# A minibinder against the endoribonuclease YbeY

Our starting design is a helical minibinder of 65 residues, and its target is the endoribonuclease YbeY from Acetobacteraceae. Every structure and outcome here is a computed prediction, and none has been confirmed by experiment.

The target sequence: MKRPTAPHAEVLVSDPRWRAALGNVEQLVQRACQMAQRHGNIFPENRPGPSFVFADDRHIRQLNAQFRGKNKPTNVLTFEPPAPMLGGDIILAYETMYREALQARKTLRAHTVHLTVHGLLHLAGYDHHHPGEARQMEGLETFILRRMGFGDPWKPRIYPSC

The starting binder: MSRIIRRIRYLLENGAPPEEIRRELREILAEHRDFFRQLLRRLDSLSGEELRRILRWFAKAFARR

Modelled complex:
């Protein structure tokens, strides 16, 4: 049986700085989903696509405080789908992502695509808490990013908060 | 956070009917409507069993923190 195509990802750009910096954010996300599906086969056949919110530090801090018990911004936050009929949820924080990209001398686009793919793999059940699992996940991330035309996302290392 | 977890547990422990679960989930998640928009859109189409599964998932996920 052929590997299913990537589902449609829902994208909401709630902070317009993302649009100003990246342009067609929806296309960028959908391409990341397509590449992750092609090379990682991460999307179940009967589950809706993931939902992305391109937001800011304030929004992520509020989610952290209310649902994680922490009052801190983070670069990306993922919520695994609570049921098979739902897709997962991913939210990104503009200010933190922008600062990290500058410090790492990466474009915001490259850093954003990396954390988008990272979030997708996390939703698919990949884990980076143990060295063997981390190598597998990072290897796949690197492969996907290179296929999308970006450099090694782990040079330098910026660990997502997941 | 403790308020949200306590409310979720209350709904489960008292066998809340589906309409009460839908109403309470809309209130609990309202501040983050954009983030939870898939779930919020689906609430009216979910069965009572599916709604309770979602409540249990939230209770378990947030208890780990």
């Amino acid at each position: 049986m052929k590997r299913p195509t990537a589902p449609h990802a829902e994208v909401l750009v709630s902070d317009p700085r993302w649009r100003a910096a990246l342009g067609n954010v929806e296309q960028l996300v959908q391409r990341a989903c397509q590449m992750a599906q092609r090379h990682g086969n991460i999307f179940p056949e009967n589950r809706p696509g993931p939902s992305f919110v391109f937001a800011d530090d304030r929004h992520i801090r509020q989610l952290n405080a209310q649902f994680r018990g922490k009052n801190k911004p983070t670069n990306v936050l993922t919520f695994e789908p609570p049921a098979p009929m739902l897709g997962g949820d991913i939210i990104l924080a503009y200010e933190t992502m922008y600062r990290e990209a500058l410090q790492a001398r990466k474009t915001l686009r490259a850093h954003t695509v990396h954390l988008t793919v990272h979030g997708l793999l996390h939703l698919a059940g990949y884990d980076h808490h143990h060295p063997g699992e981390a190598r597998q996940m990072e290897g796949l991330e690197t492969f996907i990013l290179r296929r999308m035309g970006f450099g090694d996302p782990w040079k330098p290392r910026i660990y997502p908060s997941c | 956070m403790s308020r949200i977890i306590r409310r979720i547990r209350y709904l489960l422990e008292n066998g809340a009917p589906p309409e009460e679960i839908r109403r309470e989930l809309r209130e609990i998640l309202a501040e983050h409507r954009d983030f939870f928009r898939q779930l919020l859109r689906r609430l009216d189409s979910l069965s009572g069993e599916e709604l309770r599964r979602i409540l249990r998932w939230f209770a378990k996920a947030f208890a780990r923190r």

The binder's loop from His32 to Phe36 lies between a target helix, carrying Leu63, Gln66 and Phe67, and strands carrying Phe79 and Ile91. Next along the binder, Arg37 and Arg41 form salt bridges with the target's Glu10. Its third and fourth helices meet the target loop around Pro82 and Met85, and its tail ends beside the target's Arg68.

A script chooses the changes, and each round is built on the running best and compared with it.

## The central loop and the flanking helices

We begin with Phe35His/Arg41Glu, and the modelled interface deteriorates. The variant cannot be placed reliably on the target, so we reason from the old contacts. Phe35 sits among the target's Leu63, Phe79 and Ile91, a greasy setting that probably suits polar histidine less well. Glu41 would turn a salt bridge with the target's Glu10 into a meeting of like charges. Either change could be responsible.

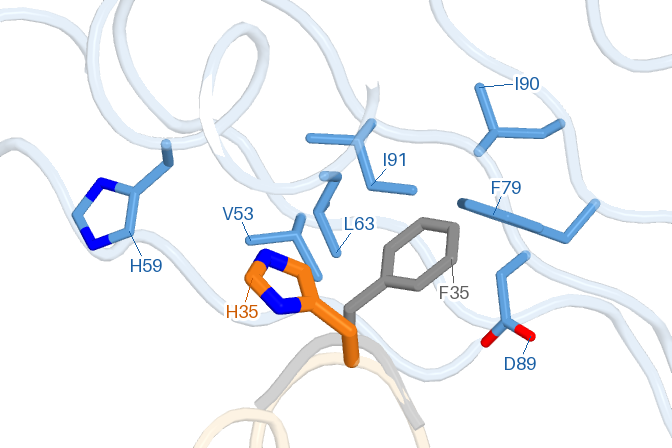
Phe35His near the target's Leu63, Phe79 and Ile91, with the old side chain gray, the new one orange and target residues blue. Here and below, any dashes link polar atoms that lie close in one sampled model; the text follows the consensus of the predictions, so the two can differ.

With Leu46Val/Ile54Ser, the modelled interface also deteriorates, again leaving no trustworthy pose. In the running best, Leu46 rests against the target's Met85 and Ile54 against its Pro82. Both replacements are shorter, and serine is polar, so the pair may strip nonpolar cover from this target loop.

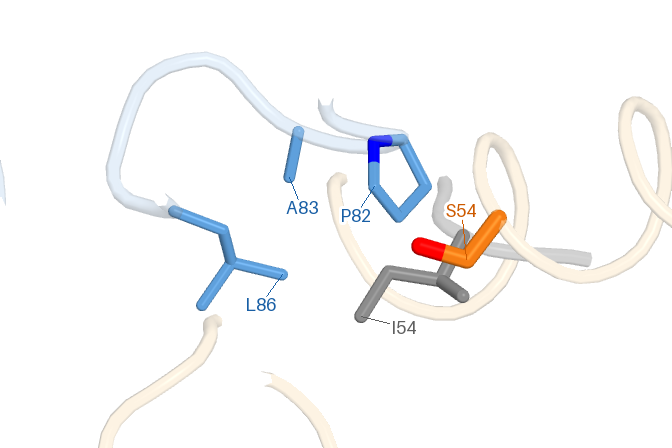
Ile54Ser beside the target's Pro82, Ala83 and Leu86.

Round three brings His32Leu/Phe62Trp, under which the modelled interface deteriorates. The binder's position becomes uncertain. His32 originally lies along the target's Gln62, Leu63 and Phe67 and hydrogen-bonds to Gln66, while Phe62 also meets Phe67. Leucine gives up a ring and a hydrogen bond, and tryptophan needs more room, but we cannot separate their effects.

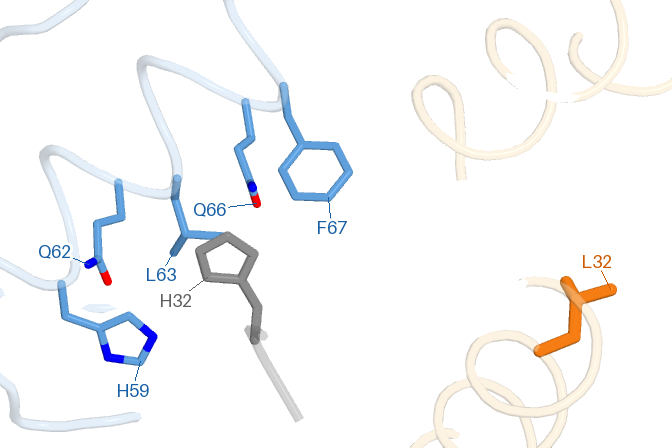
His32Leu, with the variant laid onto the earlier design's pose, near the target's Gln62, Leu63, Gln66 and Phe67.

## The tail and the fourth helix

Asp34Glu/Arg53Gln/Arg65Lys leaves the modelled interface about the same. Glu34 keeps aspartate's charge and its contact with the target's Leu12. Arg53 only grazes the target's loop, whereas Gln53 settles against Ala83 there. Lys65 is still positive but has little contact with the target's Arg68. We keep the starting design.

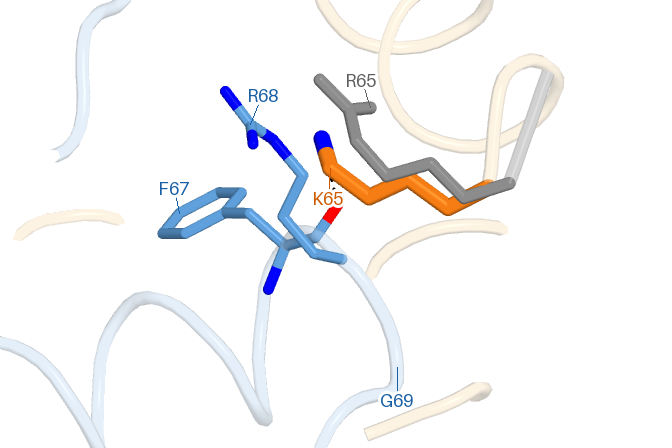
Arg65Lys alongside the target's Phe67, Arg68 and Gly69.

Next comes Arg65Asp alone, and the modelled interface holds steady. You might expect a gain from removing a positive charge beside the target's Arg68, but aspartate only brushes that residue and forms no salt bridge. The binder's Met1 also leaves the target's Gln66. Side-chain charge at the binder's tip seems to matter little in this pose.

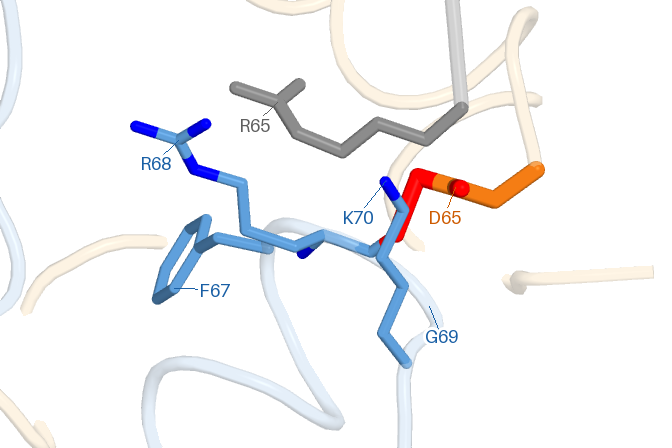
Arg65Asp near the target's Arg68, Gly69 and Lys70.

Trp57Tyr makes no real difference to the modelled interface. Tryptophan leans on the target's Glu80 and Pro82; tyrosine keeps Pro82 and trades Glu80 for Phe79, while the binder's Met1 again loses its contact. Either aromatic ring apparently covers the proline adequately. Trp57 stays.

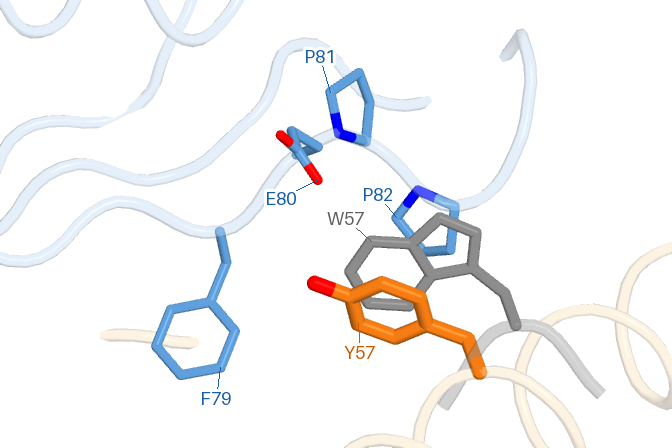
Trp57Tyr next to the target's Phe79, Glu80 and Pro82.

## Around the target's Gln66 and Phe67

In round seven, Leu29Ala/Phe36Val, the modelled interface deteriorates. No dependable pose emerges. Both original side chains touch the target's Phe67, and Phe36 also reaches Phe79. Shrinking them together plausibly leaves those aromatic rings short of hydrophobic partners.

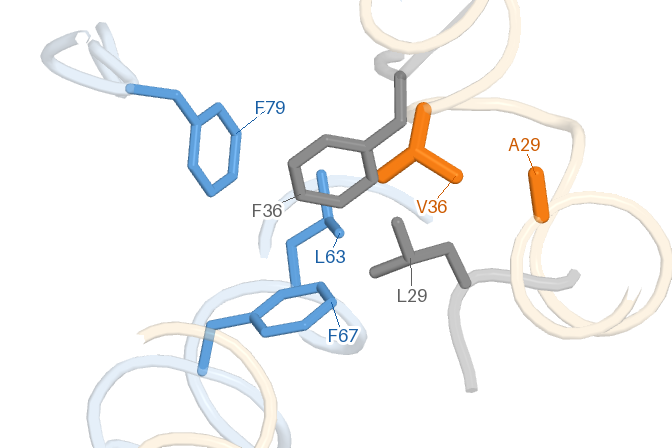
Phe36Val and Leu29Ala with the target's Leu63, Phe67 and Phe79.

The modelled interface is essentially unchanged by Ile4Leu. Isoleucine rests against the target's Gln66, and leucine, the same size but differently branched, scarcely reaches it. That contact looks peripheral, and the change is not kept.

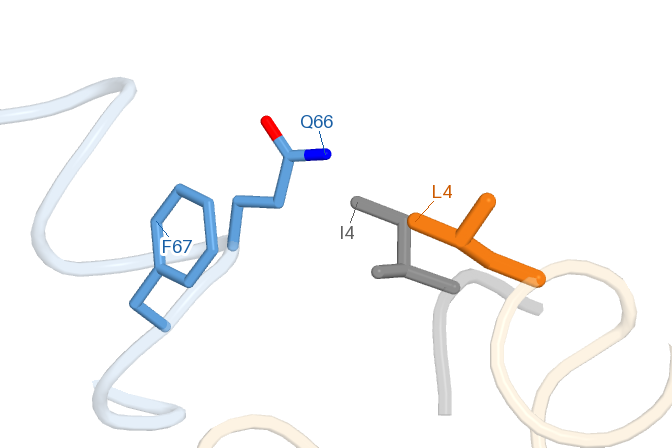
Ile4Leu by the target's Gln66 and Phe67.

When we try Phe36Val/Arg41Leu/Phe62His, the modelled interface deteriorates. The prediction cannot settle on a placement. These changes remove the ring between the target's Phe67 and Phe79, the charge that pairs with its Glu10, and the phenyl group of another Phe67 partner. Phe36Val and the loss of Arg41 have each now appeared in two setbacks, though neither has been tested alone.

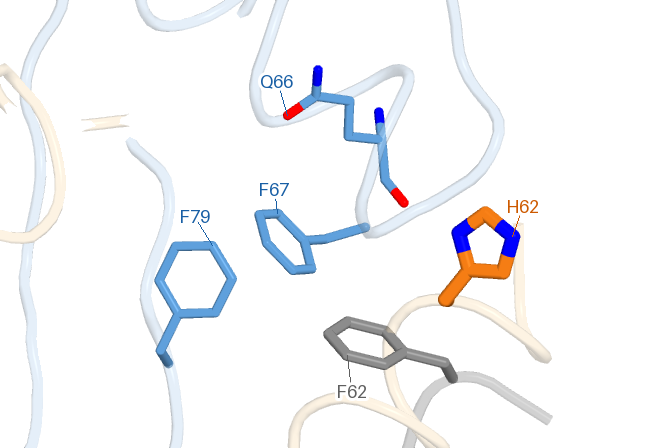
Phe62His near the target's Gln66, Phe67 and Phe79.

Round ten is Ala61Gly, and the modelled interface improves. Alanine has no consistent target contact, and glycine only skims the target's Phe67, so direct contact hardly explains it. Elsewhere, the binder's Phe58 meets the target's Phe79 and Ser2 hydrogen-bonds to the backbone of Gln66, while Met1 and Glu50 lose their contacts. Glycine allows backbone angles that other residues disfavor, which may let the tail settle differently. This becomes the running best.

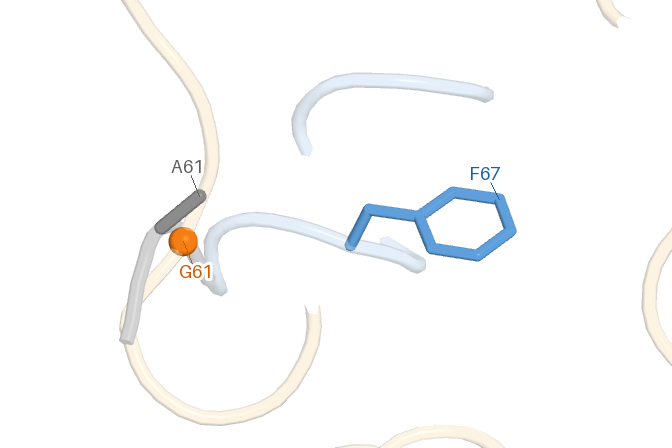
Ala61Gly beside the target's Phe67, with the old binder laid onto the new pose.

## The target's helix and histidine cluster

On that background, His32Phe/Leu46Met/Phe62Arg improves the modelled interface by a large margin. Phe32 stays against the target's Leu63 and Gln66 but gives up histidine's hydrogen bond. Met46 has only a faint contact with Met85, and Arg62 largely withdraws from the Phe67, Arg68 and Phe79 surface that phenylalanine covered.

The new contacts appear elsewhere: the binder's Phe35 reaches the target's His59, Arg37 meets Leu12, and Gln38 hydrogen-bonds to Glu10. Meanwhile Ile4 and Leu29 leave Phe67, and Ser2 loses its backbone partner. The binder may be seating itself differently, but the contacts do not tell us which change deserves credit. All three carry forward.

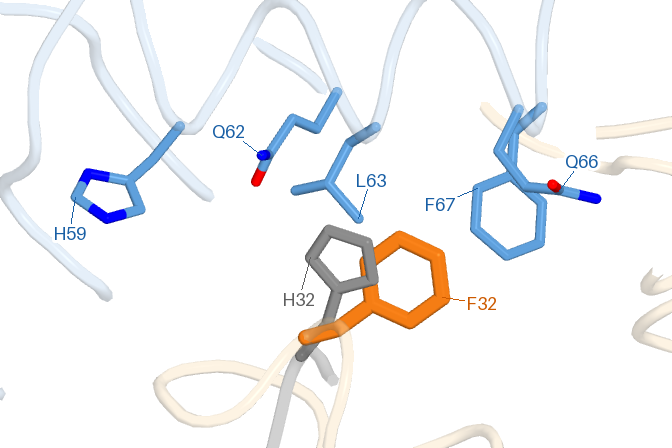
His32Phe along the target's His59, Gln62, Leu63, Gln66 and Phe67.

With Asp34Leu/Arg65Thr, the modelled interface improves again. Leu34 keeps the contact with the target's Leu12 and adds His59, and a hydrophobic side chain plausibly suits that leucine better than an acid does. The binder's Phe36 also gains a hydrogen bond from its backbone to the target's Asp89.

By now the backbone of binder residue 65 hydrogen-bonds to the target's His118, His122 and His128. Threonine preserves this, stays against Arg68, and replaces arginine's hydrogen bond to Thr74 with simple packing. We cannot divide the gain between the changes, and both join the running best.

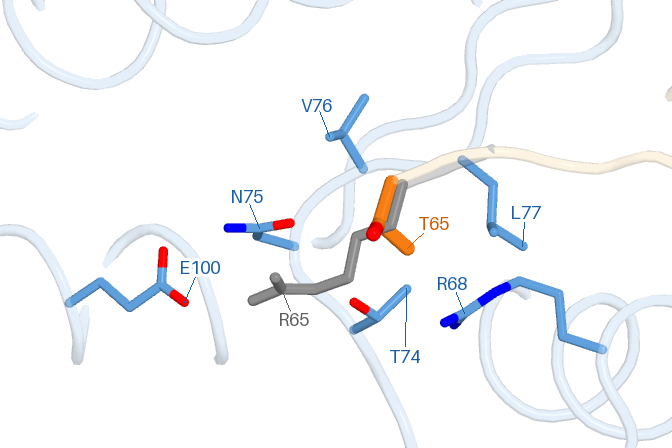
Arg65Thr among the target's Arg68, Thr74, Val76 and Leu77.

## The outer loop and the target's Thr78 to Pro82

Ser47Thr has no appreciable effect on the modelled interface. Neither side chain makes steady contact with the target, so the extra methyl group presumably has nothing to engage. Ser47 remains.

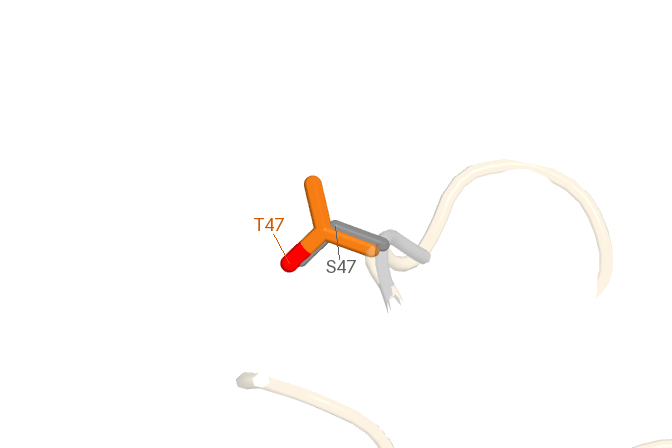
Ser47Thr, with no target residue close enough to be drawn.

Under Arg53Glu/Arg62Ile/Arg64Leu, the modelled interface deteriorates. Glu53 loses arginine's hydrogen bond to the backbone of the target's Pro82, and position 62 remains marginal. Leu64 keeps the backbone pairing with the target's Thr78 and the contact with His122, but cannot make the salt bridge to Glu80 or the hydrogen bond to Tyr126's backbone.

The binder's Trp57 gains contact with Glu80, while Ser2 and Glu31 lose hydrogen bonds to the target's helix. Removing positive charge and hydrogen-bond donors around an acidic residue is a likely cost, though no single change is isolated.

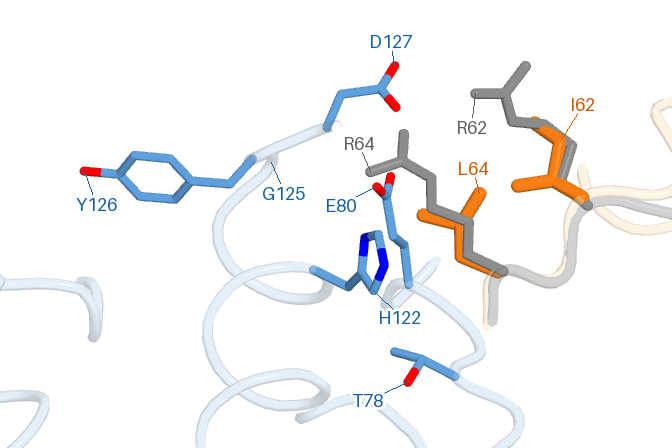
Arg64Leu and Arg62Ile near the target's Thr78, Glu80, His122 and Tyr126.

After Ile54Val, the modelled interface stands about where it was. Valine still meets the target's Pro82, although the binder's Phe36 and Arg64 lose their hydrogen bonds to Asp89 and Tyr126. A slightly smaller hydrophobic residue seems sufficient here, whereas serine, paired with Leu46Val, fared worse. We retain Ile54.

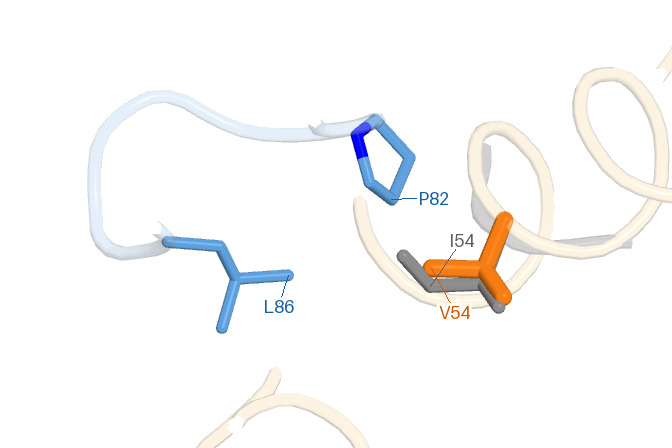
Ile54Val beside the target's Pro82 and Leu86.

Then comes Gly61Leu, and the modelled interface deteriorates. Leucine does make fuller contact with the target's Phe67 and Phe79, and the binder's Ala63 reaches Leu77. But Phe36 loses Leu63 and its backbone bond to Asp89, and Trp57 loses Phe79. The added bulk probably displaces more useful contacts, consistent with glycine also outdoing alanine.

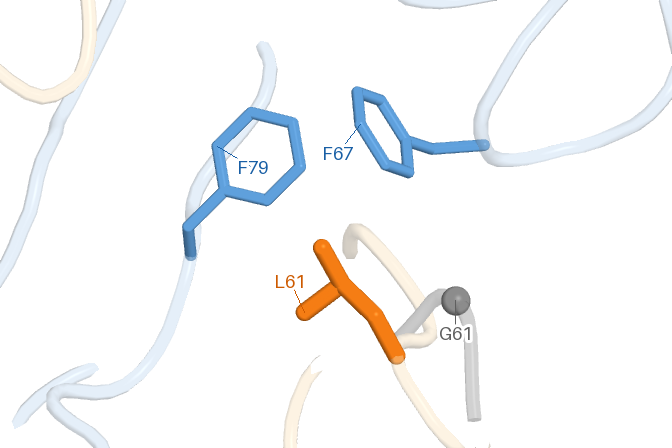
Gly61Leu with the target's Phe67 and Phe79.

## What the target asks of a binder

The best design overall comes from round twelve and carries His32Phe/Asp34Leu/Leu46Met/Ala61Gly/Phe62Arg/Arg65Thr. Its modelled interface is greatly improved over the start and is predicted with confidence.

Its sequence: MSRIIRRIRYLLENGAPPEEIRRELREILAEFRLFFRQLLRRLDSMSGEELRRILRWFAKGRART

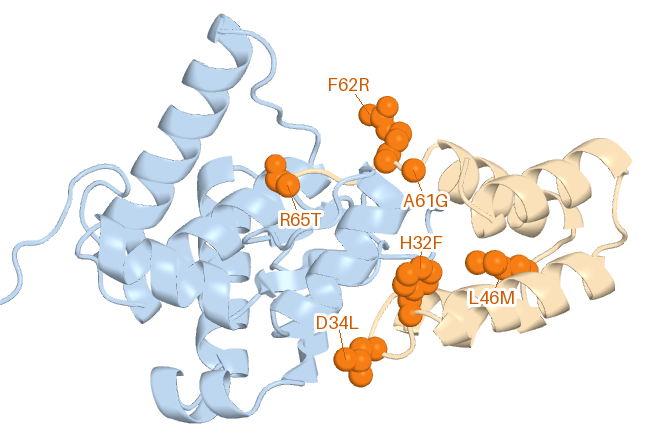
The whole final complex, with the target pale blue, the binder pale orange and side chains that differ from the start as orange spheres.

The predictions favor a hydrophobic central loop: aromatic rings at binder positions 32, 35 and 36 against the target's Leu63, Phe67, Phe79 and Ile91, with leucine at 34 beside Leu12. They favor arginines at 41 and 64, facing the target's Glu10 and Glu80, and a tail whose backbone can reach Thr78 and the histidine cluster. These preferences rest on contacts and combined changes.

Single changes give firmer guidance. Binder position 61 does best as glycine, while the target's Pro82 accepts isoleucine or valine at 54 and tryptophan or tyrosine at 57. The predictions argue against bulk at 61 and, more tentatively, against shrinking the central rings or removing the arginines that meet the target's acidic residues.